Side-chain recognition between a nanobody and phosphoribosylformylglycinamidine cyclo-ligase

The starting design was a nanobody of 119 residues directed at phosphoribosylformylglycinamidine cyclo-ligase from the Terrabacteria group. All structures and binding effects described here were computed, and none was measured.

Target sequence: MSRYEEAGVNIEAGYELVNRIKEAVNSTHRQGMMTGIGSFGGMFDLGELKFRHPILISGTDGVGTKLLIAQQMNRHYTIGIDVVAMCVNDVLAQGAEPLYFLDYIATGHNDPAKMAQIVEGVATGCQQANAALVGGETAEMPDMYSEDEYDLAGTVTGVVEKDALLTSANPEAGDILVGLPSSGLHSNGFSLVRQILFKDHQIQLNDQPEILGGETVGTTLLTPTKIYVQAVLPLLKDHLKPYYRWRSPRKCSTNDW

Starting binder sequence: ELQLVESGGGLVQAGGSLTVSCAASGDISSLISMGWSRQAPGKERELVAEIYLGGSTNYADTVKGRFTISRDNAKNTLYLQMNSLKPEDTAMYYCAANDLDSYPLKEHWGQGTQVTVSG

Predicted structure:
């Protein structure tokens, strides 16, 4: 097989992926998104939002070993929501409104149908966060990843007025603590979760233990990480003194069971 | 609770075609995914086809190129078009749905419709 023919196949897979995800990407449109100008990557018109003294806050994160569950089950949609949640909840904790998101997928083989599931999940997470999916990359690296393996990460950029930044100095004695429920384990601590369930207790993904109400272990584990933007952002905009304390689901996911 | 009711099963000659349908009791437009699984006697249930919220689809290798999944959100109905049927496709076909708003994720299942391929 010639190198030209192999390169031709990779180019075709890339075009097919773009066609498959087009509608999902367009569904994340919001004020500031720049479509139809130059290439499709990474532009956002901050000037449309009329900030006085904008501070940009970016966060980068990945899904982690929860991806192994998705790969074993051949179900790749909900981890797209996970990667958005891991990024946006962190910038929200600093008071920032998410603006735009970029995804990065590294894989041994670009299967357009599988990659489209992932990106459609990312688009759903972006809709929940009111963030524009403005670009991304799917990198085919057969020398680094096996054919069925992939890694998924993302980068979010959000904005906040300088005088509205949340800091550790904001809380005062007498403030009210308000808890927002998690959706479960989220995307942290899955190396330990996998060790306990699959190696220590030899549980199978298709098992349906009574404690899960008849649901399979696999489906339960793929429950997406909660995105808190819609719950929290209105409080920030009402000029309440926001004492927001979402940090890392790892503390919740490693608590006693 | 979302209820799923399959229909359209029956007896078909090998090489023939059949469409099975799944009617949902509620709005399907926000479900993460809907899909078809099948179970032949003495075998485990296997995923046949799945369609996701964004419109992408996934098929088992044994049916790829022969089966087509689609959904009609206005009618709250999922379809599986089965072409070039083989005796190996004989099974009870179940509709399933995954709800994004469930905590934890909950799969909803129908009671199934029998597809029998003779010849």
């Amino acid at each position: 097989m010639s190198r030209y023919e192999e390169a031709g196949v990779n180019i075709e897979a890339g075009y097919e992926l773009v066609n498959r995800i087009k509608e999902a990407v367009n569904s994340t449109h919001r004020q500031g998104m720049m479509t139809g100008i130059g290439s499709f990557g990474g532009m956002f018109d901050l000037g449309e939002l009329k900030f006085r003294h904008p501070i940009l806050i970016s966060g980068t994160d990945g899904v982690g070993t929860k991806l192994l569950i998705a790969q074993q089950m051949n179900r790749h949609y909900t981890i797209g929501i996970d990667v958005v949640a891991m990024c946006v909840n962190d910038v929200l904790a600093q008071g920032a409104e998410p603006l735009y998101f970029l995804d990065y997928i590294a894989t041994g083989h670009n299967d357009p149908a599988k990659m489209a599931q992932i990106v459609e999940g990312v688009a759903t997470g972006c809709q929940q966060a009111n963030a524009a999916l403005v670009g991304g990359e799917t990198a085919e690296m057969p020398d680094m990843y096996s054919e069925d393996e992939y890694d998924l990460a993302g980068t979010v950029t959000g904005v906040v007025e300088k005088d509205a930044l949340l800091t550790s100095a904001n809380p005062e004695a007498g403030d009210i603590l308000v808890g927002l429920p998690s959706s479960g384990l989220h995307s942290n601590g899955f190396s330990l979760v996998r060790q306990i369930l699959f190696k220590d207790h030899q549980i199978q993904l298709n098992d349906q233990p009574e404690i899960l109400g008849g649901e399979t272990v696999g489906t339960t584990l793929l429950t997406p990480t909660k995105i808190y933007v819609q719950a929290v952002l209105p409080l920030l905009k009402d000029h309440l003194k926001p004492y927001y304390r979402w940090r890392s689901p790892r503390k919740c996911s490693t608590n006693d069971w | 609770e979302l209820q799923l009711v399959e229909s359209g099963g029956g007896l078909v000659q090998a090489g023939g075609s059949l469409t099975v349908s799944c009617a949902a009791s509620g709005d399907i437009s926000s479900l993460i995914s809907m899909g078809w699984s099948r179970q032949a006697p003495g075998k485990e249930r296997e995923l046949v086809a799945e369609i996701y919220l964004g419109g992408s689809t996934n098929y088992a290798d044994t049916v790829k190129g022969r089966f087509t999944i689609s959904r009609d959100n206005a009618k709250n109905t999922l379809y599986l078009q089965m072409n070039s049927l083989k005796p190996e496709d004989t099974a009870m076909y179940y509709c399933a749905a995954n709800d994004l708003d469930s905590y934890p994720l909950k799969e909803h299942w129908g009671q199934g419709t029998q597809v029998t391929v003779s010849g």

Residues are numbered sequentially along each chain, without an antibody scheme. In the starting model, binder Ile32 in CDR1 rested against target Tyr77 and Thr78. In CDR2, Glu50 formed a salt bridge with target Arg75, Tyr52 and Leu53 lay against target Tyr77, and Tyr52 and Ser56 hydrogen-bonded to target Gln117 and Glu120, respectively. In CDR3, Tyr103 met target Ser183, and Leu105 covered target Thr219 and Thr223. Binder Glu107 paired with target Arg75 but also sat near the like charge of target Glu215.

1. The variant with Gly54Leu, Asn98Ile and Glu107Thr was predicted to bind far more tightly than the starting design and became the current lead. Leu54 packed against target Ala24 and Glu120, on a helical surface that glycine had hardly reached. Thr107 gave up the salt bridge to target Arg75, but kept the backbone hydrogen bond to target Glu215 and replaced the charge conflict with a further hydrogen bond. Position 98 stayed marginal. Added packing and relief of repulsion were both plausible causes, although their shares could not be separated.

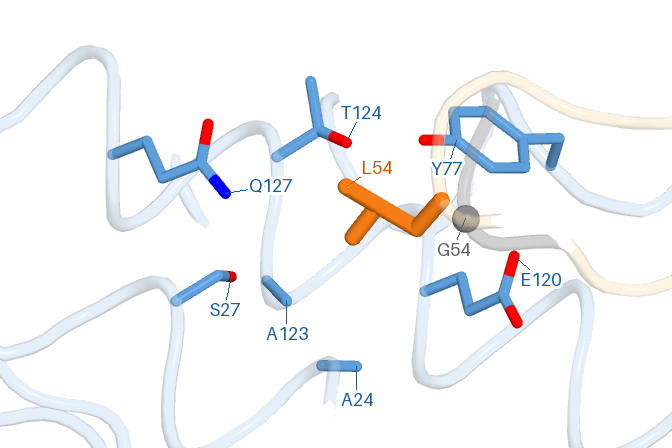
Gly54Leu is shown near target Ala24, Tyr77 and Glu120, with the old residue in gray, the new side chain in orange and the target residues in blue. The close-ups each come from a single predicted structure, whose polar contacts are dashed; the text follows the consensus of the predictions, so the two can differ.

2. Given Tyr103Asn and Leu105Phe, predicted binding dropped below that of the current lead. The binder shifted, and Asn103 met target Pro181 instead of Ser183 and Thr223. Phe105 still touched target Thr223, but lacked leucine's backbone hydrogen bond to it and the contact with target Pro224. Across the interface, binder Tyr52 lost hold of target Gln117. New contacts by binder Leu54 and Ser56 apparently did not compensate.

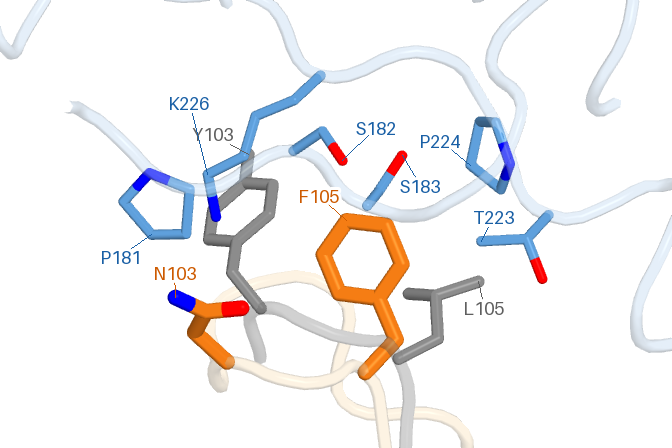
Leu105Phe and Tyr103Asn are shown near target Pro181, Ser183 and Thr223, with the old binder laid onto the new pose.

3. In the Ile32Leu mutant, computed binding was enhanced, and this variant became the current lead. At this CDR1 position, isoleucine had packed only against target Tyr77 in the preceding lead, whereas leucine also reached Thr78. The two are isomers, so moving the branch outward probably improved the fit. Binder Leu54 and Asn58 also gained hydrogen bonds to target Tyr77 and Asn74, while binder Tyr52 lost its bond to target Gln117.

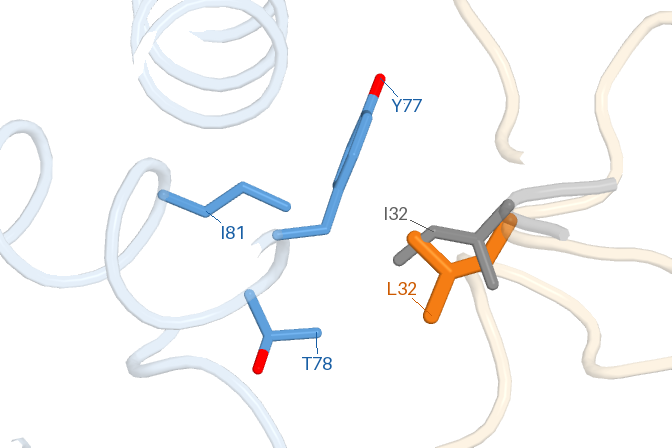
Ile32Leu is shown beside target Tyr77, Thr78 and Ile81.

4. The Ser33Ala, Ser56Ala and Leu105His variant was expected to bind far more weakly than the current lead. Without a hydroxyl, Ala56 kept only the backbone member of serine's two hydrogen bonds to target Glu120. His105 merely grazed target Thr223, where leucine had both packed and hydrogen-bonded, and Ala33 lost a faint contact with target Arg75. The binder also moved. Weakening CDR2 and CDR3 together may explain the size of the loss.

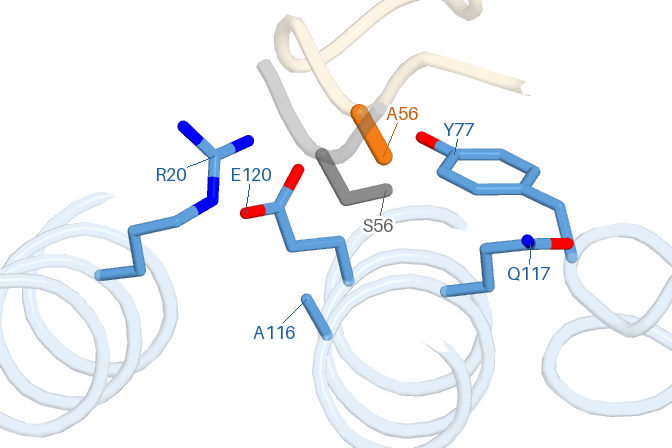
Ser56Ala is shown with target Ala116, Gln117 and Glu120.

5. The variant with Ile98Trp was predicted to be on par with the current lead and was not kept. Isoleucine had only brushed target Arg75 and Thr219, while the indole packed against both and against Thr78. Binder Leu32, however, lost its own contact with target Thr78. The larger side chain may thus have partly traded one contact for another.

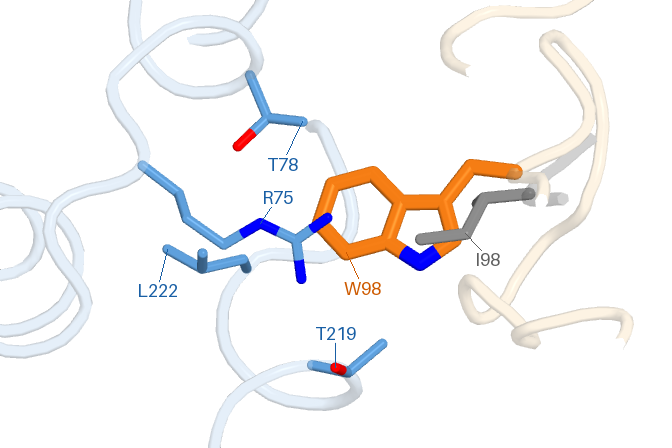
Ile98Trp is shown among target Arg75, Thr78 and Thr219.

6. Given Ser33Val, Thr57Val and Leu105Thr, modelled binding dropped far below that of the current lead. The short, branched Thr105 lost the backbone hydrogen bond to target Thr223 and the packing against Pro224, and the binder settled differently. Val33 made no lasting contact, and Val57 remained at the fringe near target Gln117. Binder Gly55 also lost its backbone bond to target Glu120. Position 105 showed the clearest local damage, but was not tested alone here.

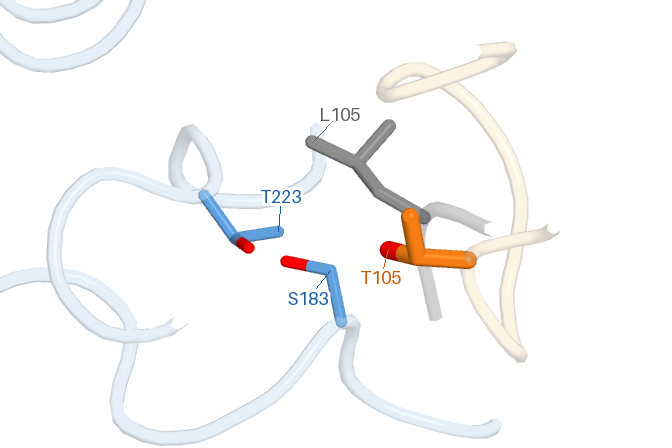
Leu105Thr is shown near target Ser183 and Thr223, with the old binder superimposed on the new pose.

7. In the mutant carrying Gly55Asn, Ser56Leu and Thr107Gly, predicted binding was greatly diminished. In the current lead, binder Gly55 and Ser56 hydrogen-bonded to target Glu120, and binder Thr107 to target Glu215. The variant could not be placed reliably, so its contacts were unknown. Removing two hydroxyls that served acidic partners was one possible cause, and restricting the loop at its glycine was another.

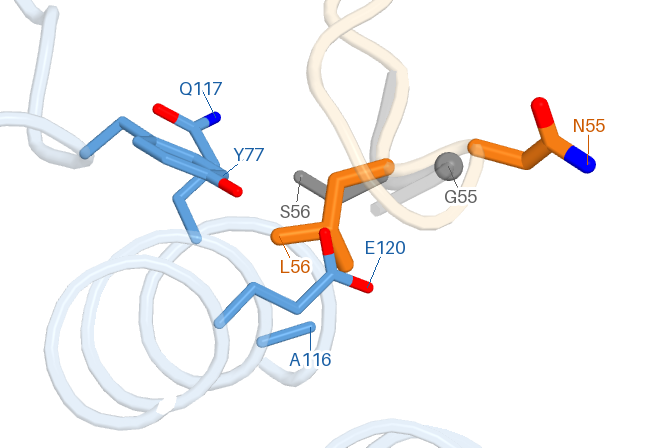
Ser56Leu and Gly55Asn are shown near target Gln117 and Glu120, with the variant laid onto the earlier design's pose.

8. The Tyr52Leu and Pro104Arg variant was expected to show weaker binding than the current lead. Leu52 retained contact with target Tyr77 and Gln117 and added Glu120. Arg104 only skimmed target Leu212 and Thr223, whereas proline had sat against Thr220 and Thr223. Loss of either the flat aromatic face or the proline's packing and rigidity could have been responsible.

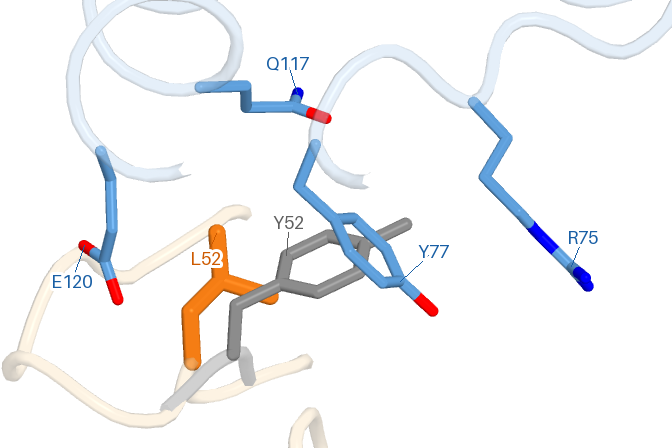
Tyr52Leu is shown with target Tyr77, Gln117 and Glu120.

9. The variant with Tyr52Phe, Leu53Arg and Thr107Ser was computed to bind about as tightly as the current lead, which was retained. Phe52 preserved the packing against target Tyr77 and Gln117, and Ser107 preserved the hydrogen bonds to target Glu215. The ring and the small hydroxyl therefore seemed to be the useful features. Arg53 replaced a peripheral leucine and hydrogen-bonded to target Gln127, without evident net benefit.

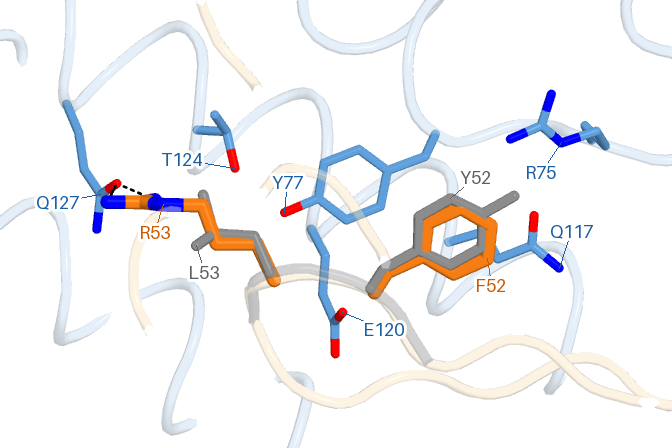
Tyr52Phe and Leu53Arg are shown with target Tyr77, Gln117 and Gln127.

10. Given Tyr52Phe and Thr107Glu, predicted binding fell relative to the current lead. Phe52 again kept the ring's contacts. Glu107 gained a hydrogen bond to target Thr219, but put a carboxylate beside target Glu215 where a hydroxyl had bonded to it. Since Phe52 had been tolerated in the preceding variant, charge repulsion was the likelier explanation.

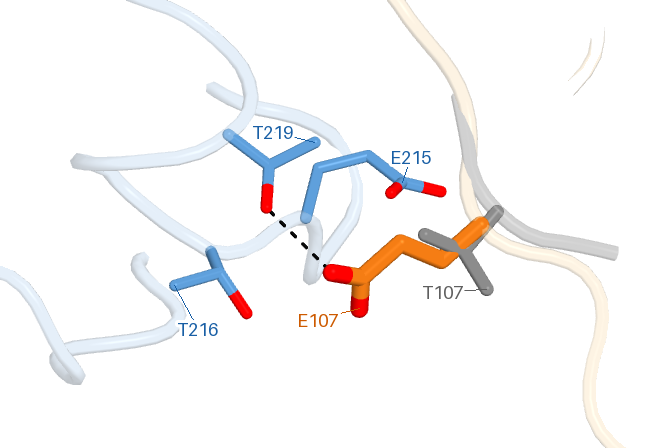
Thr107Glu is shown beside target Glu215, Thr216 and Thr219.

11. In the Tyr52Trp and Asp99Pro mutant, modelled binding was enhanced, and both mutations entered the current lead. The broader ring of Trp52 reached target Arg75 as well as Tyr77 and Gln117, although a few packing contacts elsewhere were lost. Binder position 99 had no stable target contact before or after. Proline might have acted indirectly, by stiffening CDR3 or removing a negative charge, so the gain belonged to the pair.

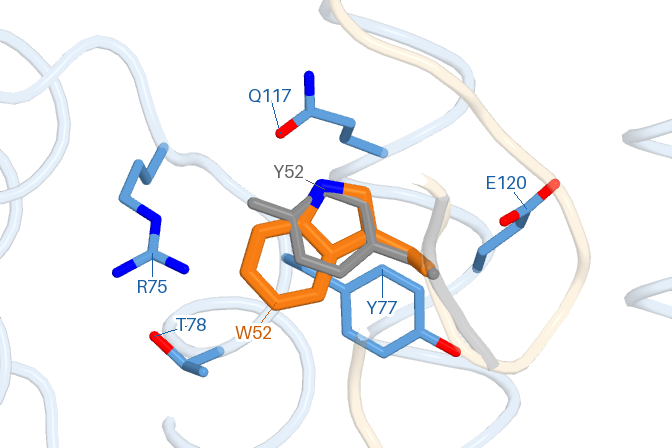
Tyr52Trp is shown with target Arg75, Tyr77 and Gln117.

12. The Trp52Phe, Leu100Lys and Leu105Phe variant was expected to bind more weakly than the current lead. Phe52 no longer reached target Arg75, and Lys100 lost leucine's light contacts with target Ile81, Thr124 and Gln128. Phe105 kept its predecessor's contacts and added target Thr78 and Leu222. These mixed changes did not readily explain the decline.

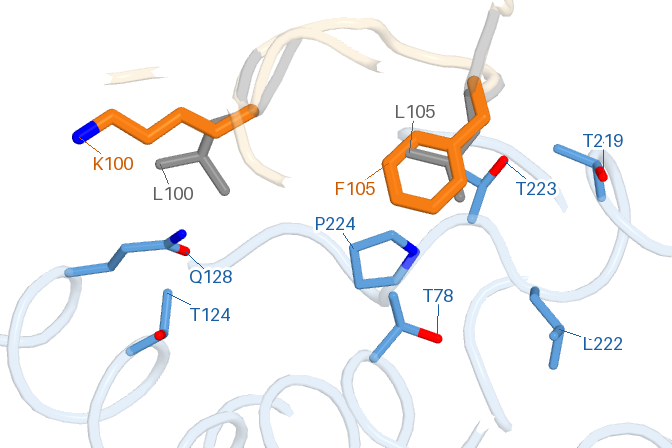
Leu105Phe and Leu100Lys are shown with target Thr78, Thr124, Gln128, Leu222 and Thr223.

13. The variant with Trp52Phe alone was predicted to match the current lead, and tryptophan was retained. The smaller ring gave up target Arg75 but held Tyr77 and Gln117, while binder Leu32 regained target Thr78. This suggested that the loss in variant 12 involved position 100 or 105, and that Pro99 may have contributed to the gain in variant 11.

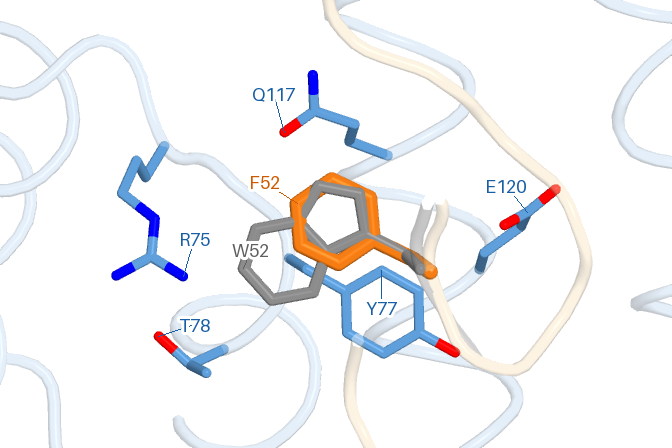
Trp52Phe is shown with target Arg75, Tyr77, Thr78 and Gln117.

14. Given Tyr103His and Leu105His, computed binding dropped below that of the current lead. His103 lay against target Ser183 as tyrosine had. His105 retained target Thr223 and Pro224, including the backbone hydrogen bond, but lost Thr219. A rigid polar ring may have followed this surface less well than leucine, although an effect at position 103 could not be excluded.

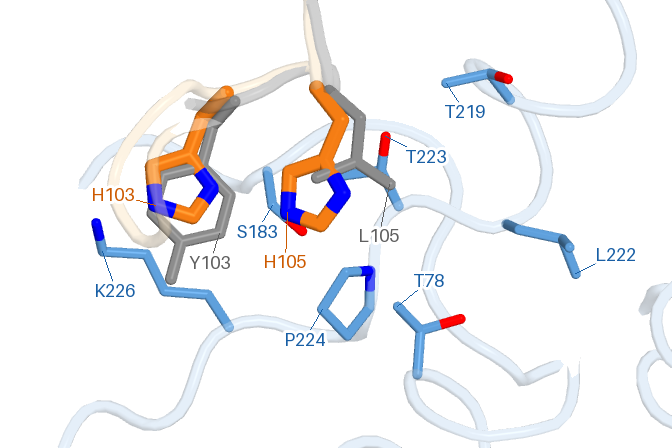
Leu105His and Tyr103His are shown near target Ser183, Thr219, Thr223 and Pro224.

15. In the Leu53Thr and Tyr103Asp mutant, predicted binding was preserved, and the current lead stood. Thr53 made firmer contact with target Tyr77 than leucine had. Asp103 stayed against target Ser183 and accepted a hydrogen bond from the backbone of target Gly184, while binder Leu54 lost target Ala24. An aromatic ring at position 103 thus appeared dispensable in this combination.

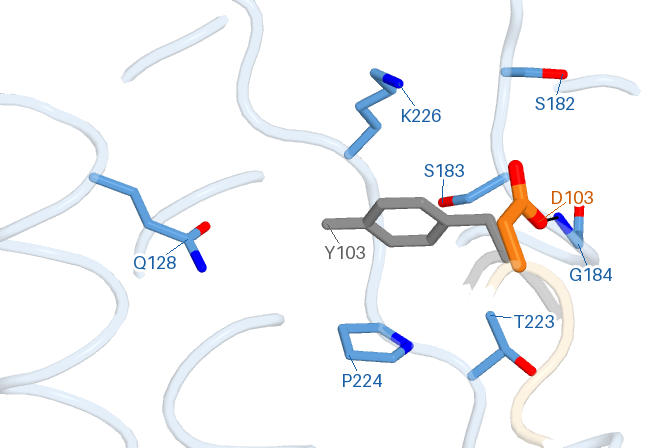
Tyr103Asp is shown beside target Ser183 and Gly184.

16. The Trp52Phe, Leu54Ala and Thr107Gln variant was expected to show weaker binding than the current lead. Ala54 lost the packing against target Ala24 and the backbone bond to Arg20, and neighbouring binder Gly55 lost its bonds to target Arg20 and Glu120. Gln107 kept only the backbone bond to target Glu215. Phe52 again fell short of target Arg75, but had been neutral alone, which pointed to position 54, position 107 or both.

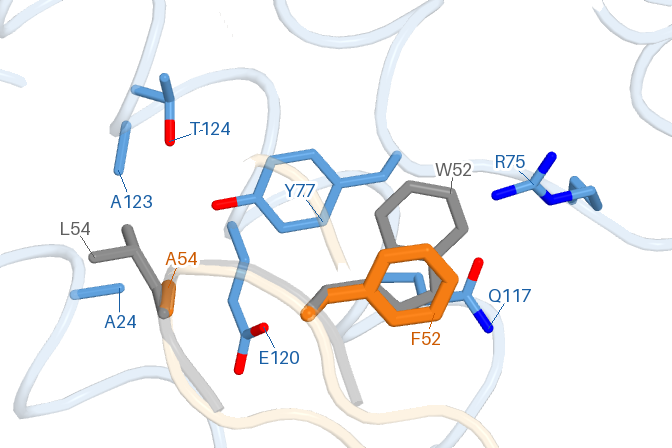
Leu54Ala and Trp52Phe are shown with target Ala24, Arg75, Tyr77 and Glu120.

17. The variant with Leu105Gln was modelled as on par with the current lead and was not adopted. Glutamine kept leucine's packing against target Thr219, Thr223 and Pro224 and the backbone bond to Thr223. It added hydrogen bonds to the target backbone at Thr219 and Leu222. The cost of desolvating an amide, along with contacts lost by binder Gly55, Ser56 and Pro104, may have offset that gain.

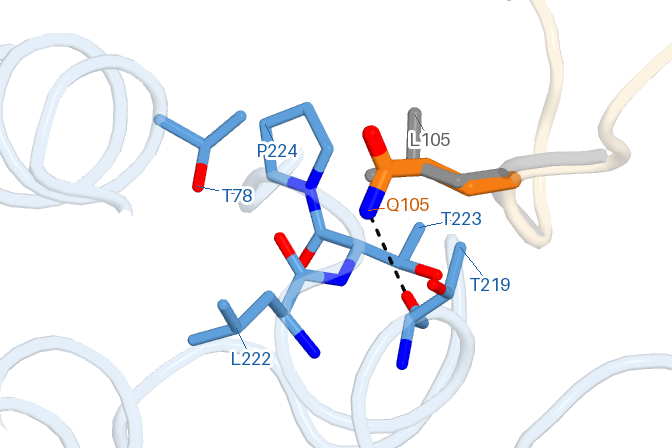
Leu105Gln is shown with target Thr219, Leu222, Thr223 and Pro224.

The best design overall was variant 11, which carried Ile32Leu, Tyr52Trp, Gly54Leu, Asn98Ile, Asp99Pro and Glu107Thr. It was predicted to bind far more tightly than the starting design, with a confidently modelled interface.

Final binder sequence: ELQLVESGGGLVQAGGSLTVSCAASGDISSLLSMGWSRQAPGKERELVAEIWLLGSTNYADTVKGRFTISRDNAKNTLYLQMNSLKPEDTAMYYCAAIPLDSYPLKTHWGQGTQVTVSG

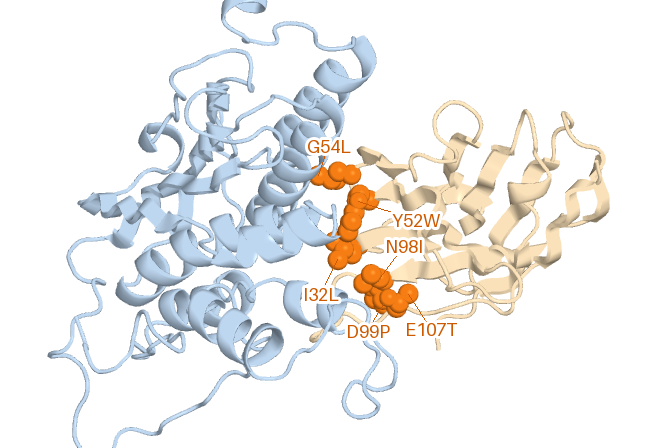
The whole final complex is shown with the target in pale blue, the binder in pale orange and the side chains that differ from the start as orange spheres.

The predictions favored a binder that held two patches of this target. At the helices bearing target Tyr77 and Glu120, they favored leucine at binder positions 32 and 54, an aromatic ring at 52, and the hydrogen bonds of Gly55 and Ser56. Binder Glu50, never varied, supplied the salt bridge to target Arg75. Along target Glu215 to Pro224, they favored proline at binder position 104, leucine or glutamine at 105, and a small hydroxyl residue at 107, perhaps supported by Pro99. Binder positions 53, 98 and 103 accepted some quite different side chains. The predictions argued against an acid facing target Glu215 and, on the evidence of combined mutations only, against shrinking binder Leu54, removing the Ser56 hydroxyl, or placing a ring or threonine at position 105.